The target was peptidyl-prolyl cis-trans isomerase cyp18 from Streptomyces antibioticus.

Target sequence: STVELNTSAGRIVLELNDAEAPKTVENFLAYVRSGHYDGTIFHRVISDFMIQGGGFTPDMQQKSTLAPIQNEADNGLRNDNYTVAMARTNDPHSATAQFFINVKDNAFLNHTSKTPNGWGYAVFGRVTEGQDVVDAIKGVKTGSSRGHQDVPVQPVVIESAKILG

Starting minibinder sequence: MKKHKFKSKENEKIFYKAFELFLKIVKRSKELGLKKKALITEKEQKEFEELLDKLTSKEKIALYHEMKEENPEYIEGFNEIFAKALRKGL

Modelled complex:
Amino acid sequence: STVELNTSAGRIVLELNDAEAPKTVENFLAYVRSGHYDGTIFHRVISDFMIQGGGFTPDMQQKSTLAPIQNEADNGLRNDNYTVAMARTNDPHSATAQFFINVKDNAFLNHTSKTPNGWGYAVFGRVTEGQDVVDAIKGVKTGSSRGHQDVPVQPVVIESAKILG
Amino acid sequence: MKKHKFKSKENEKIFYKAFELFLKIVKRSKELGLKKKALITEKEQKEFEELLDKLTSKEKIALYHEMKEENPEYIEGFNEIFAKALRKGL
């Protein structure tokens, strides 16, 4: 499956790993179809690490979500540069809507064991178009907002998300 | 060692304190013959986590890379500690 993110910084296209992360892809596509990501922001941006979004509006209100999904990080996919993975809480099986795009090879996020600290983060896709857009987003000025750190000073908005195929 | 920008002198002190703890753990692990495995005690893990919690996200990432560059064979034992420290907001 392929998803287009039309952002205020430009267009990003994700190719999803339907075979390797079937539950994660199904969940992500459900949020895309429902319009959940439309109007959300990249609310956490760390230039040497990742850009994270899909959970908050520009005023930093968290949107409601569907039930959490099983963590598929044991699928052999790695948190390499320009891969997309699911954010979650301390519970390995708590991912819902939030995702991040790696902007470095982040091996410390990879699955090492089925323990709370070893589960890692489930990669479910990669950026196939708009890596330059991702690079522009990772470099934006950030600061503190409403108790959150690393928030873009000017919101980077996902204006729409669409399934392309 | 690369020069890093720190939020404060206190954060710089904390950063190098964590790095020194890493070096002590690696030295002990080598002396015990634990090749490619860092032996991290529960007390040391808690101490390292407390130091990391005081650093900014950029400082945590910088520390990870300095540790990996210094002792690439032993960094894998710290991956879960860094993943835990950085998943706040992930």
């Amino acid at each position: 499956s392929t998803v287009e993110l039309n952002t205020s910084a430009g267009r990003i296209v994700l190719e999803l790993n339907d075979a390797e992360a079937p539950k994660t892809v199904e969940n992500f596509l459900a949020y895309v179809r429902s319009g959940h990501y439309d109007g959300t922001i990249f609310h956490r941006v760390i230039s040497d690490f990742m850009i994270q979004g899909g959970g908050f509006t520009p005023d930093m209100q968290q949107k409601s979500t569907l039930a959490p999904i099983q963590n598929e990080a044991d699928n052999g996919l790695r948190n390499d540069n320009y891969t997309v993975a699911m954010a979650r809480t301390n519970d390995p099986h708590s991912a819902t809507a939030q995702f991040f795009i790696n902007v470095k090879d982040n091996a410390f996020l990879n699955h090492t064991s089925k323990t709370p600290n070893g589960w890692g983060y489930a990669v479910f896709g990669r950026v196939t178009e708009g890596q330059d857009v991702v690079d522009a987003i990772k470099g934006v000025k950030t600061g503190s907002s409403r108790g959150h750190q690393d928030v873009p000073v000017q919101p980077v908005v996902i204006e729409s998300a669409k399934i392309l195929g | 060692m690369k020069k890093h920008k720190f939020k404060s002198k206190e954060n710089e002190k904390i950063f190098y304190k964590a790095f020194e703890l890493f070096l002590k753990i690696v030295k002990r692990s080598k002396e015990l013959g634990l090749k490619k495995k860092a032996l991290i005690t529960e007390k040391e893990q808690k101490e390292f986590e407390e130091l990391l919690d005081k650093l900014t996200s950029k400082e945590k990432i910088a520390l990870y890379h300095e540790m990996k560059e210094e002792n690439p064979e032993y960094i894998e034992g710290f991956n879960e500690i860094f993943a835990k420290a950085l998943r706040k907001g992930l």

All structures and changes in binding described here were computed, not measured.

With Leu90Val, the binder's predicted affinity stayed about level with that of the starting design. Leu90, the binder's last residue, had nestled among target Phe49, Met50, Phe100 and Tyr121, its backbone hydrogen-bonded to that of target Arg88. Valine gave these up and rested against target Gln52. The contacts did not explain why this cost so little, although the side chain remained nonpolar. The starting design was kept.

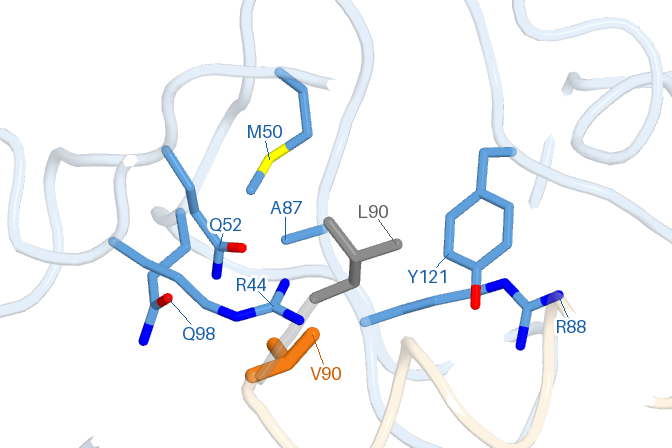
Leu90Val, with the old side chain in gray, the new one in orange, and target residues including Met50, Gln52, Arg88 and Tyr121 in blue. Throughout, dashed lines are the polar contacts of just the one model drawn; the description keeps to bonds found in a majority of the models.

Leu86Met/Gly89Asp strongly favored predicted binding. Methionine lay against target Phe49 and Phe108 as leucine had, though without the backbone hydrogen bond to target Arg44. Binder Gly89 had made a backbone hydrogen bond to target Gln52, whereas aspartate leaned on target Arg44 and formed a salt bridge with it. Giving that arginine a side chain to meet may have helped, but the edits were not tested separately. Both were carried forward.

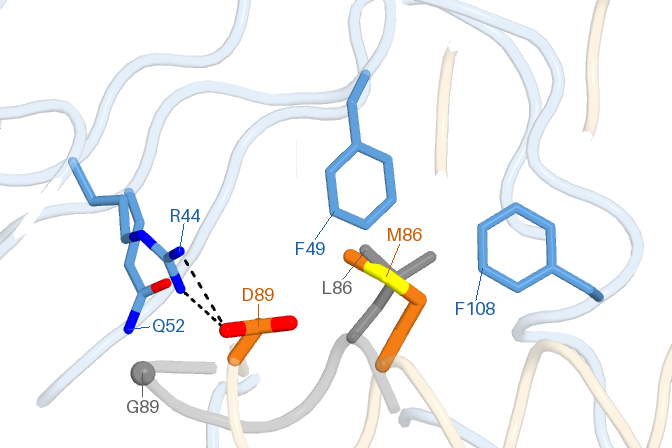
Leu86Met/Gly89Asp with target Arg44, Phe49, Gln52 and Phe108.

The modelled complex bearing Arg87Thr was likely looser than with the best design so far. Binder Arg87 had hydrogen-bonded to target Asn90, Asn117 and the backbone of Pro116. Threonine instead touched and hydrogen-bonded to target Tyr121, and was probably too short to span these polar loops. The edit was dropped.

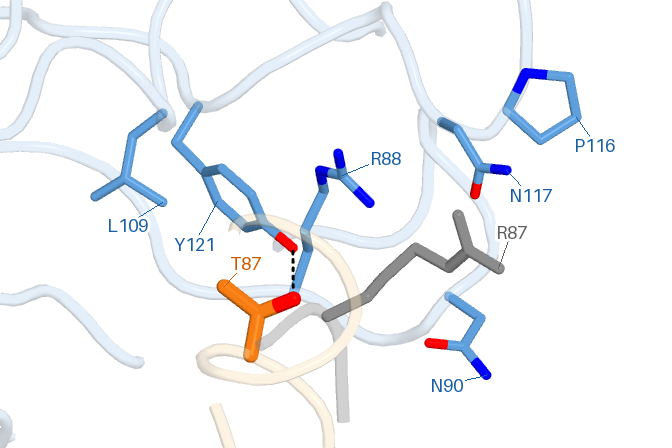
Arg87Thr with target Asn90, Pro116, Asn117 and Tyr121.

Predicted affinity decreased after Leu90Asp, relative to the best design so far. The binder shifted, and its last residue left the target's hydrophobic pocket of Phe49, Met50, Phe100, Leu109 and Tyr121. Aspartate lay against target Phe56, with a backbone hydrogen bond to target Gln62. Burying a carboxylate among nonpolar side chains was presumably too costly, and leucine stayed.

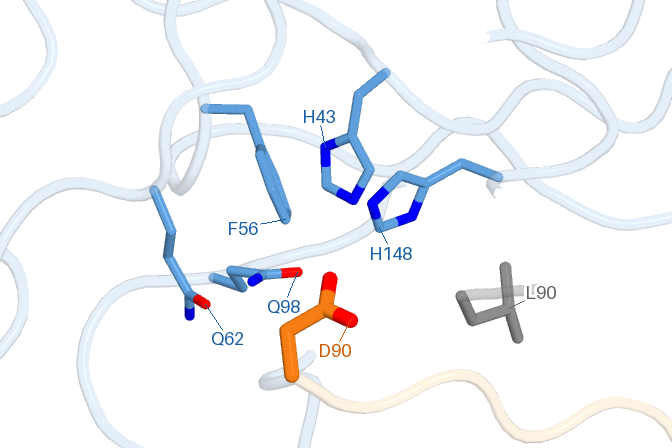
Leu90Asp with target Phe56, Gln62 and Gln98, the old binder laid onto the new pose.

Asn79Met had a neutral influence on predicted binding. Asparagine had touched target Phe108, and methionine reached target Ala107 as well. Elsewhere, the salt bridges from binder Lys58 to target Asp150 and from binder Asp89 to target Arg44 disappeared, perhaps offsetting the added nonpolar contact. The variant was not adopted.

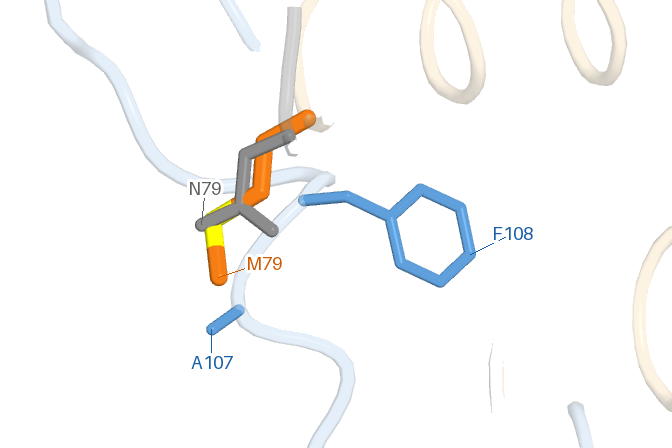
Asn79Met with target Ala107 and Phe108.

With Lys5Asn, the modelled complex was about as tight as with the best design so far. Neither side chain in this binder loop made lasting contact with the target, which probably accounted for the result despite small rearrangements at the interface. Lysine was retained.

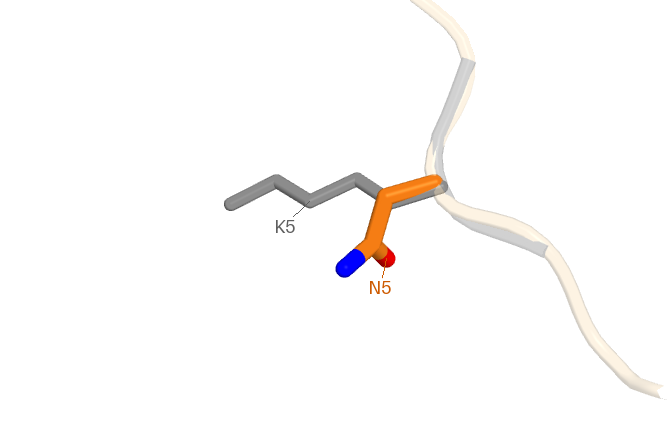
Lys5Asn, with no target residue near enough to be drawn.

Predicted affinity fell sharply following Ile61Trp/Asn79Gln. Binder Ile61 had fitted against target Asp48, Phe49 and Phe108, and binder Asn79 against the same Phe108. The variant could not be placed reliably on the target, so there were no new contacts to read. Crowding by the bulky tryptophan was plausible, but this variant alone could not separate the edits. Neither was kept.

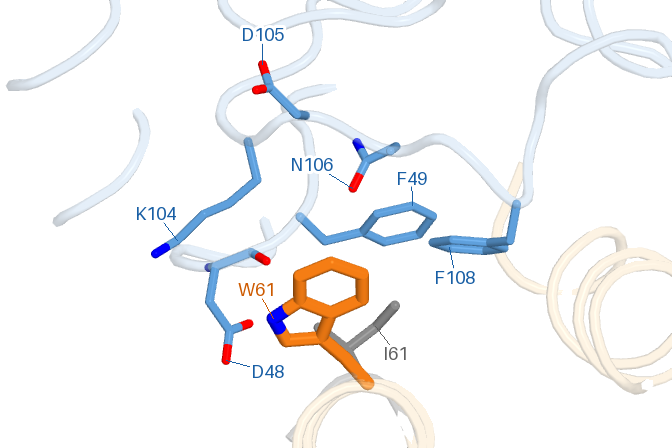
Ile61Trp with target Asp48, Phe49, Lys104 and Phe108.

Ser57Asn/Arg87Thr disfavored predicted binding. At binder position 57, a hydrogen bond to target Arg44 gave way to one with target Asp150 and contact with target Ile46. Threonine again exchanged the arginine's bonds to target Asn90, Pro116 and Asn117 for target Tyr121. Since Arg87Thr had been unfavorable alone, it may have been enough to explain the loss. Both edits were discarded.

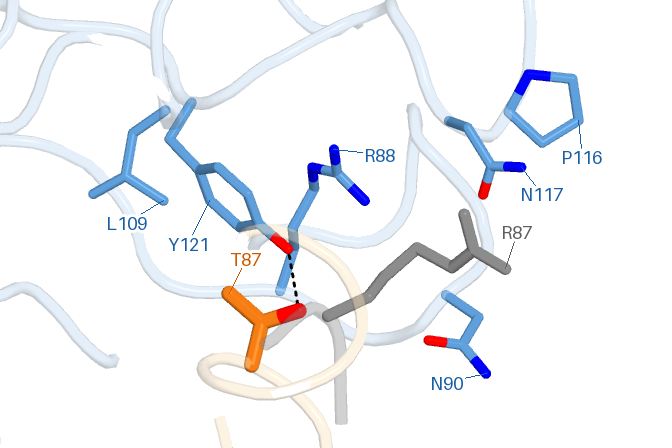
Arg87Thr among target Arg88, Asn90, Pro116, Asn117 and Tyr121.

The complex bearing His65Gln/Met86Phe was predicted to hold about as well as that of the best design so far. Binder His65 had hydrogen-bonded to the backbone of target Asp48 and touched target Lys104, while glutamine only grazed Asp48. Phenylalanine met target Phe49 and Phe108 just as methionine had, suggesting that this aromatic patch accepted several hydrophobic shapes, though the edits could have offset each other. Neither was carried forward.

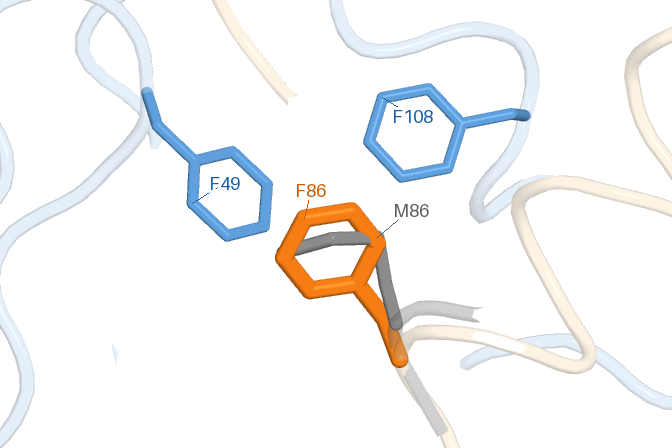
Met86Phe with target Phe49 and Phe108.

Predicted affinity increased after Asn79Phe, relative to the best design so far. Phenylalanine covered target Ala107 as well as the Phe108 that asparagine had touched, and no contacts changed elsewhere. Methionine had reached the same residues without benefit, so the gain may have come from a rigid, flat ring fitting this nonpolar surface while leaving the rest of the interface undisturbed. The edit was carried forward.

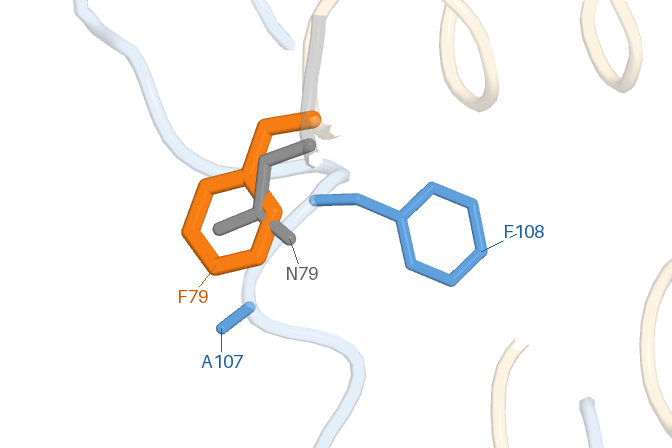
Asn79Phe with target Ala107 and Phe108.

Glu80Arg made little difference to predicted binding. Both side chains rested on target Asn117, and arginine added a hydrogen bond to target Ser113. Binder Lys2 also gained a salt bridge with target Asp48. Tolerance of a reversed charge suggested that this target loop had little preference here, perhaps because water competed for its polar groups. Glutamate stayed.

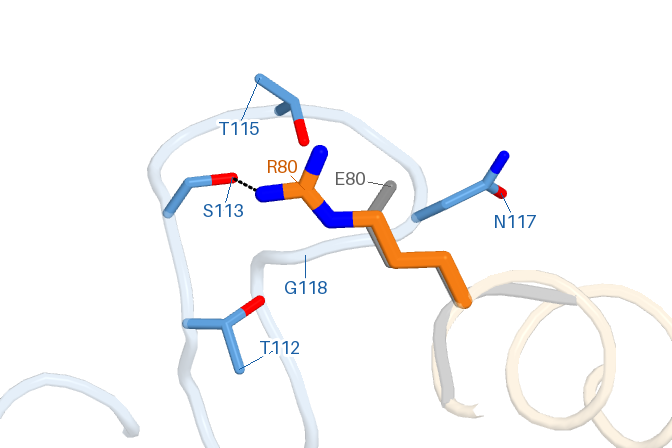
Glu80Arg with target Thr112, Ser113 and Asn117.

The modelled complex with Ile61Gly was likely far looser than with the best design so far, and no dependable binding arrangement emerged. Glycine removed the side chain that had met target Asp48, Phe49 and Phe108. It probably left a gap there and may also have destabilized the binder's helix. The edit was rejected.

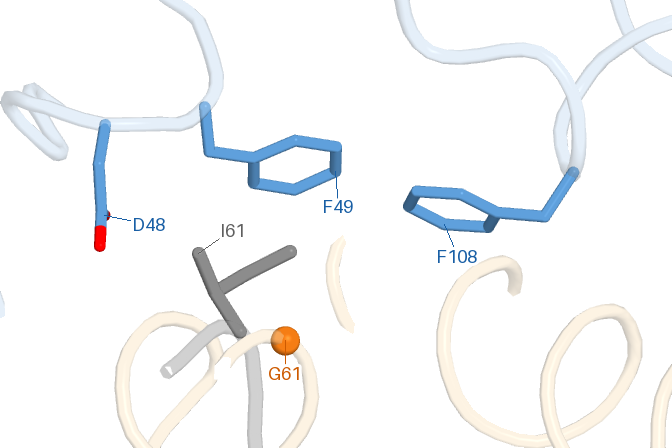
Ile61Gly with target Asp48, Phe49 and Phe108.

Computed affinity decreased following Asp89Ile/Leu90Gln. Isoleucine stayed against target Arg44 but could not form the salt bridge. Glutamine lost the leucine's hold on the hydrophobic pocket and the backbone bond to target Arg88, only brushing target residues such as Gln52, Ala87 and Gln98. Either loss could have mattered on this evidence, and the pair was not adopted.

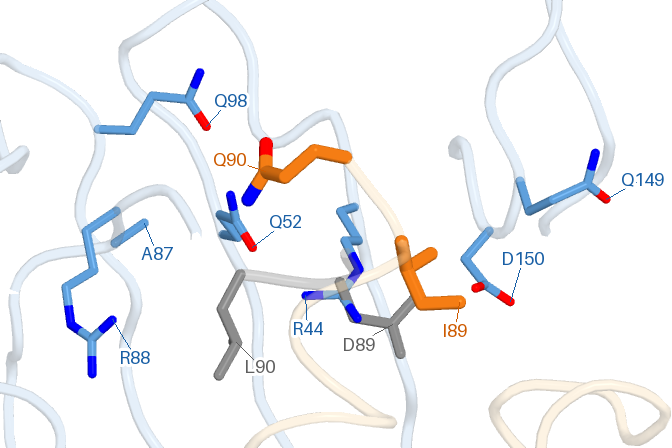
Asp89Ile/Leu90Gln with target Arg44, Gln52, Arg88 and Gln98, the old binder laid onto the new pose.

Ile61Trp on its own strongly disfavored predicted binding. Where isoleucine had sat against target Asp48, Phe49 and Phe108, tryptophan again left the binder without a trustworthy placement. This edit was therefore sufficient for a large loss without Asn79Gln, probably because the indole ring exceeded the available space. Isoleucine was retained.

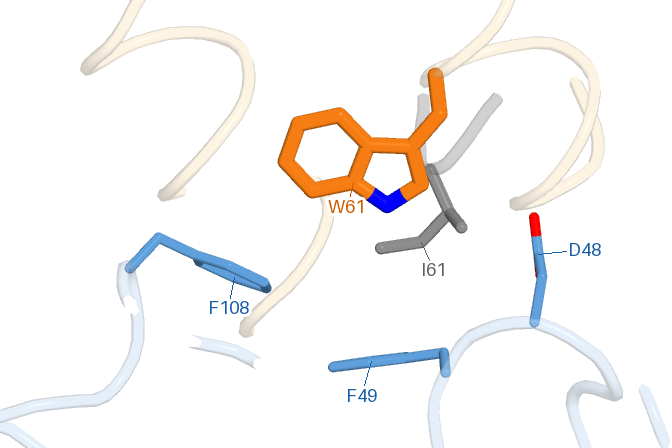
Ile61Trp with target Asp48, Phe49 and Phe108.

With Tyr64Leu/Ala83Tyr, the modelled complex was likely slightly looser than with the best design so far. Binder Leu64 preserved the contact with target Phe108. Binder Ala83 had only skimmed target Phe108 and Asn117, whereas tyrosine lay against target Leu109, Asn117, Gly120 and Tyr121 and hydrogen-bonded to target Arg88 and the Pro116 and Gly120 backbones. These richer contacts did not explain the result. Burying polar groups or losing the ring at binder position 64 may have carried a cost, and neither edit was kept.

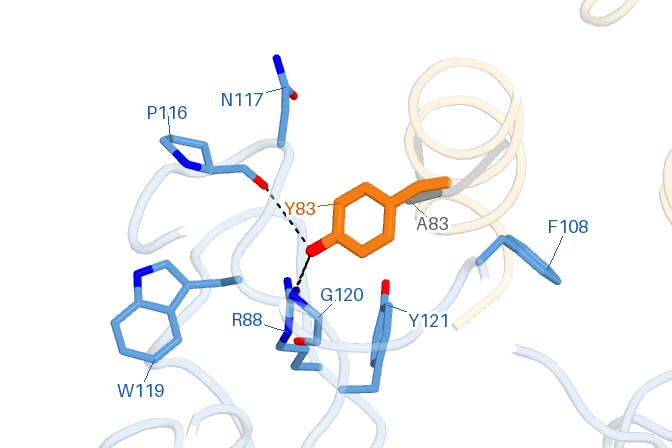
Ala83Tyr with target Arg88, Pro116, Asn117, Gly120 and Tyr121.

Predicted affinity dropped steeply after Ile61Tyr. The isoleucine's fit against target Asp48, Phe49 and Phe108 gave way to a complex too uncertain to interpret. Together with glycine and tryptophan, tyrosine suggested that this site needed a medium-sized aliphatic side chain and had little room for a large ring. The edit was discarded.

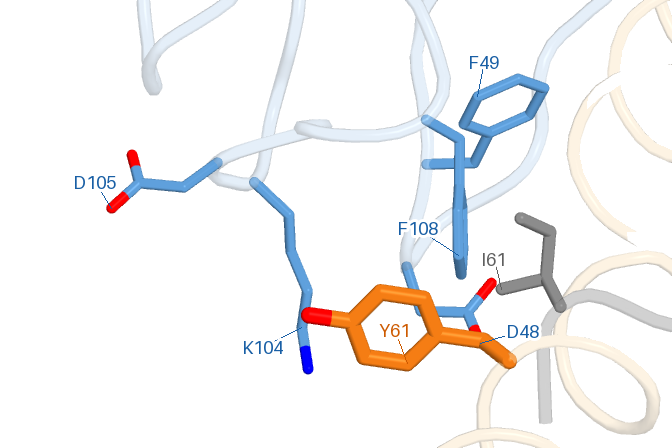
Ile61Tyr with target Asp48, Phe49, Lys104 and Phe108.

Leu90Thr disfavored predicted binding. Threonine settled against target Ala87, Arg88 and Gln98, giving up the hydrophobic pocket and the backbone bond to Arg88. The similarly sized valine had been tolerated in the starting design, so the hydroxyl may have mattered more than the smaller size, although the backgrounds differed. Leucine was kept.

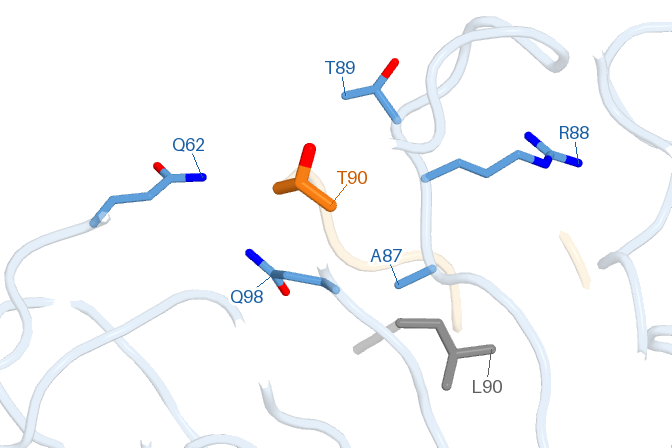
Leu90Thr with target Ala87, Arg88 and Gln98, the old binder laid onto the new pose.

The complex bearing Leu90Gln alone was predicted to be looser than with the best design so far. Glutamine also lay against target Ala87, Arg88 and Gln98. It hydrogen-bonded to target Thr96 and the Ala87 backbone and, through its own backbone, to target Gln62. These polar bonds apparently could not repay the loss of a buried leucine, and the edit was dropped.

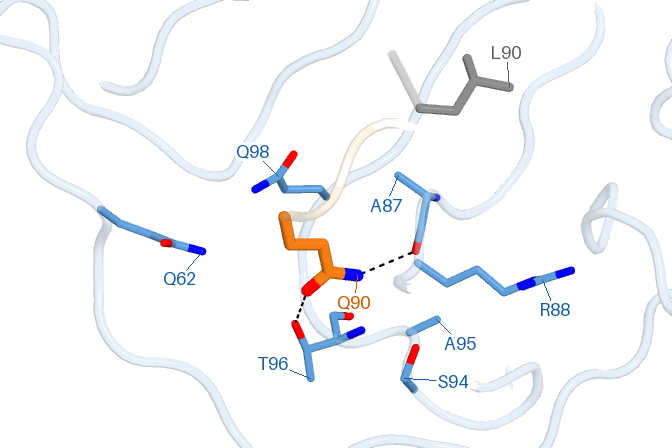
Leu90Gln with target Gln62, Ala87, Thr96 and Gln98, the old binder laid onto the new pose.

Predicted affinity increased with Asp89Ile alone, relative to the best design so far. Isoleucine gave up the salt bridge to target Arg44 but still lay against that residue and gained a backbone hydrogen bond to it. A negative charge was thus unnecessary, and a nonpolar side chain may have better suited the arginine's aliphatic stem or the binder's helix. The result also pointed to glutamine as the liability in Asp89Ile/Leu90Gln. The edit was kept.

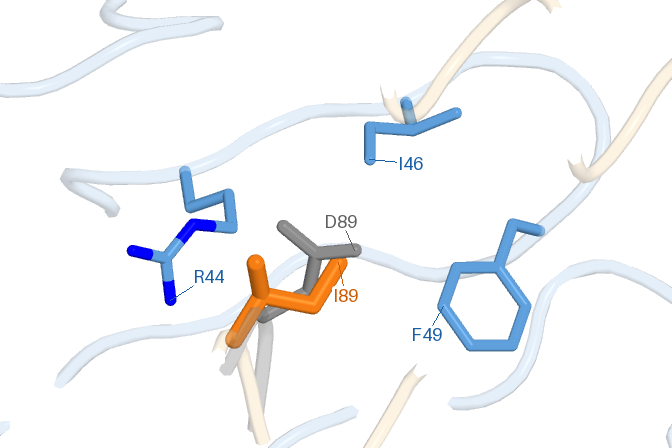
Asp89Ile with target Arg44, Ile46 and Phe49.

The best design overall differed from the start by Asn79Phe/Leu86Met/Gly89Ile, with position 89 having passed through aspartate. It was predicted to bind far better than the starting design, and its interface was modelled with confidence.

Final sequence: MKKHKFKSKENEKIFYKAFELFLKIVKRSKELGLKKKALITEKEQKEFEELLDKLTSKEKIALYHEMKEENPEYIEGFFEIFAKAMRKIL

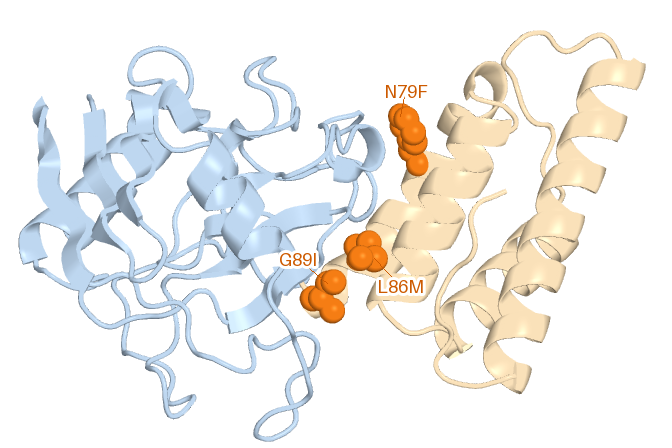
The whole final complex, with the target in pale blue, the binder in pale orange and the side chains that differ from the start as orange spheres.

The predictions favored a binder that covered the target's hydrophobic surface around Phe49 and Phe108 with well-fitted nonpolar side chains. On the binder, this meant isoleucine at 61, phenylalanine at 79 over target Ala107 and Phe108, and a hydrophobic residue such as methionine at 86. At the binder's end, they favored isoleucine at 89 against target Arg44 and leucine at 90 in the pocket lined by target Phe49, Met50, Phe100, Leu109 and Tyr121, with valine tolerated in the starting design. Binder position 87 did better with a long arginine, able to hydrogen-bond to target Pro116 and Asn117.

The predictions argued most strongly against glycine or a large aromatic residue at binder position 61, and also against polar or charged residues at 90 and a short threonine at 87. Extra hydrogen bonds or salt bridges did not reliably improve predicted binding, particularly when they came at the expense of hydrophobic packing.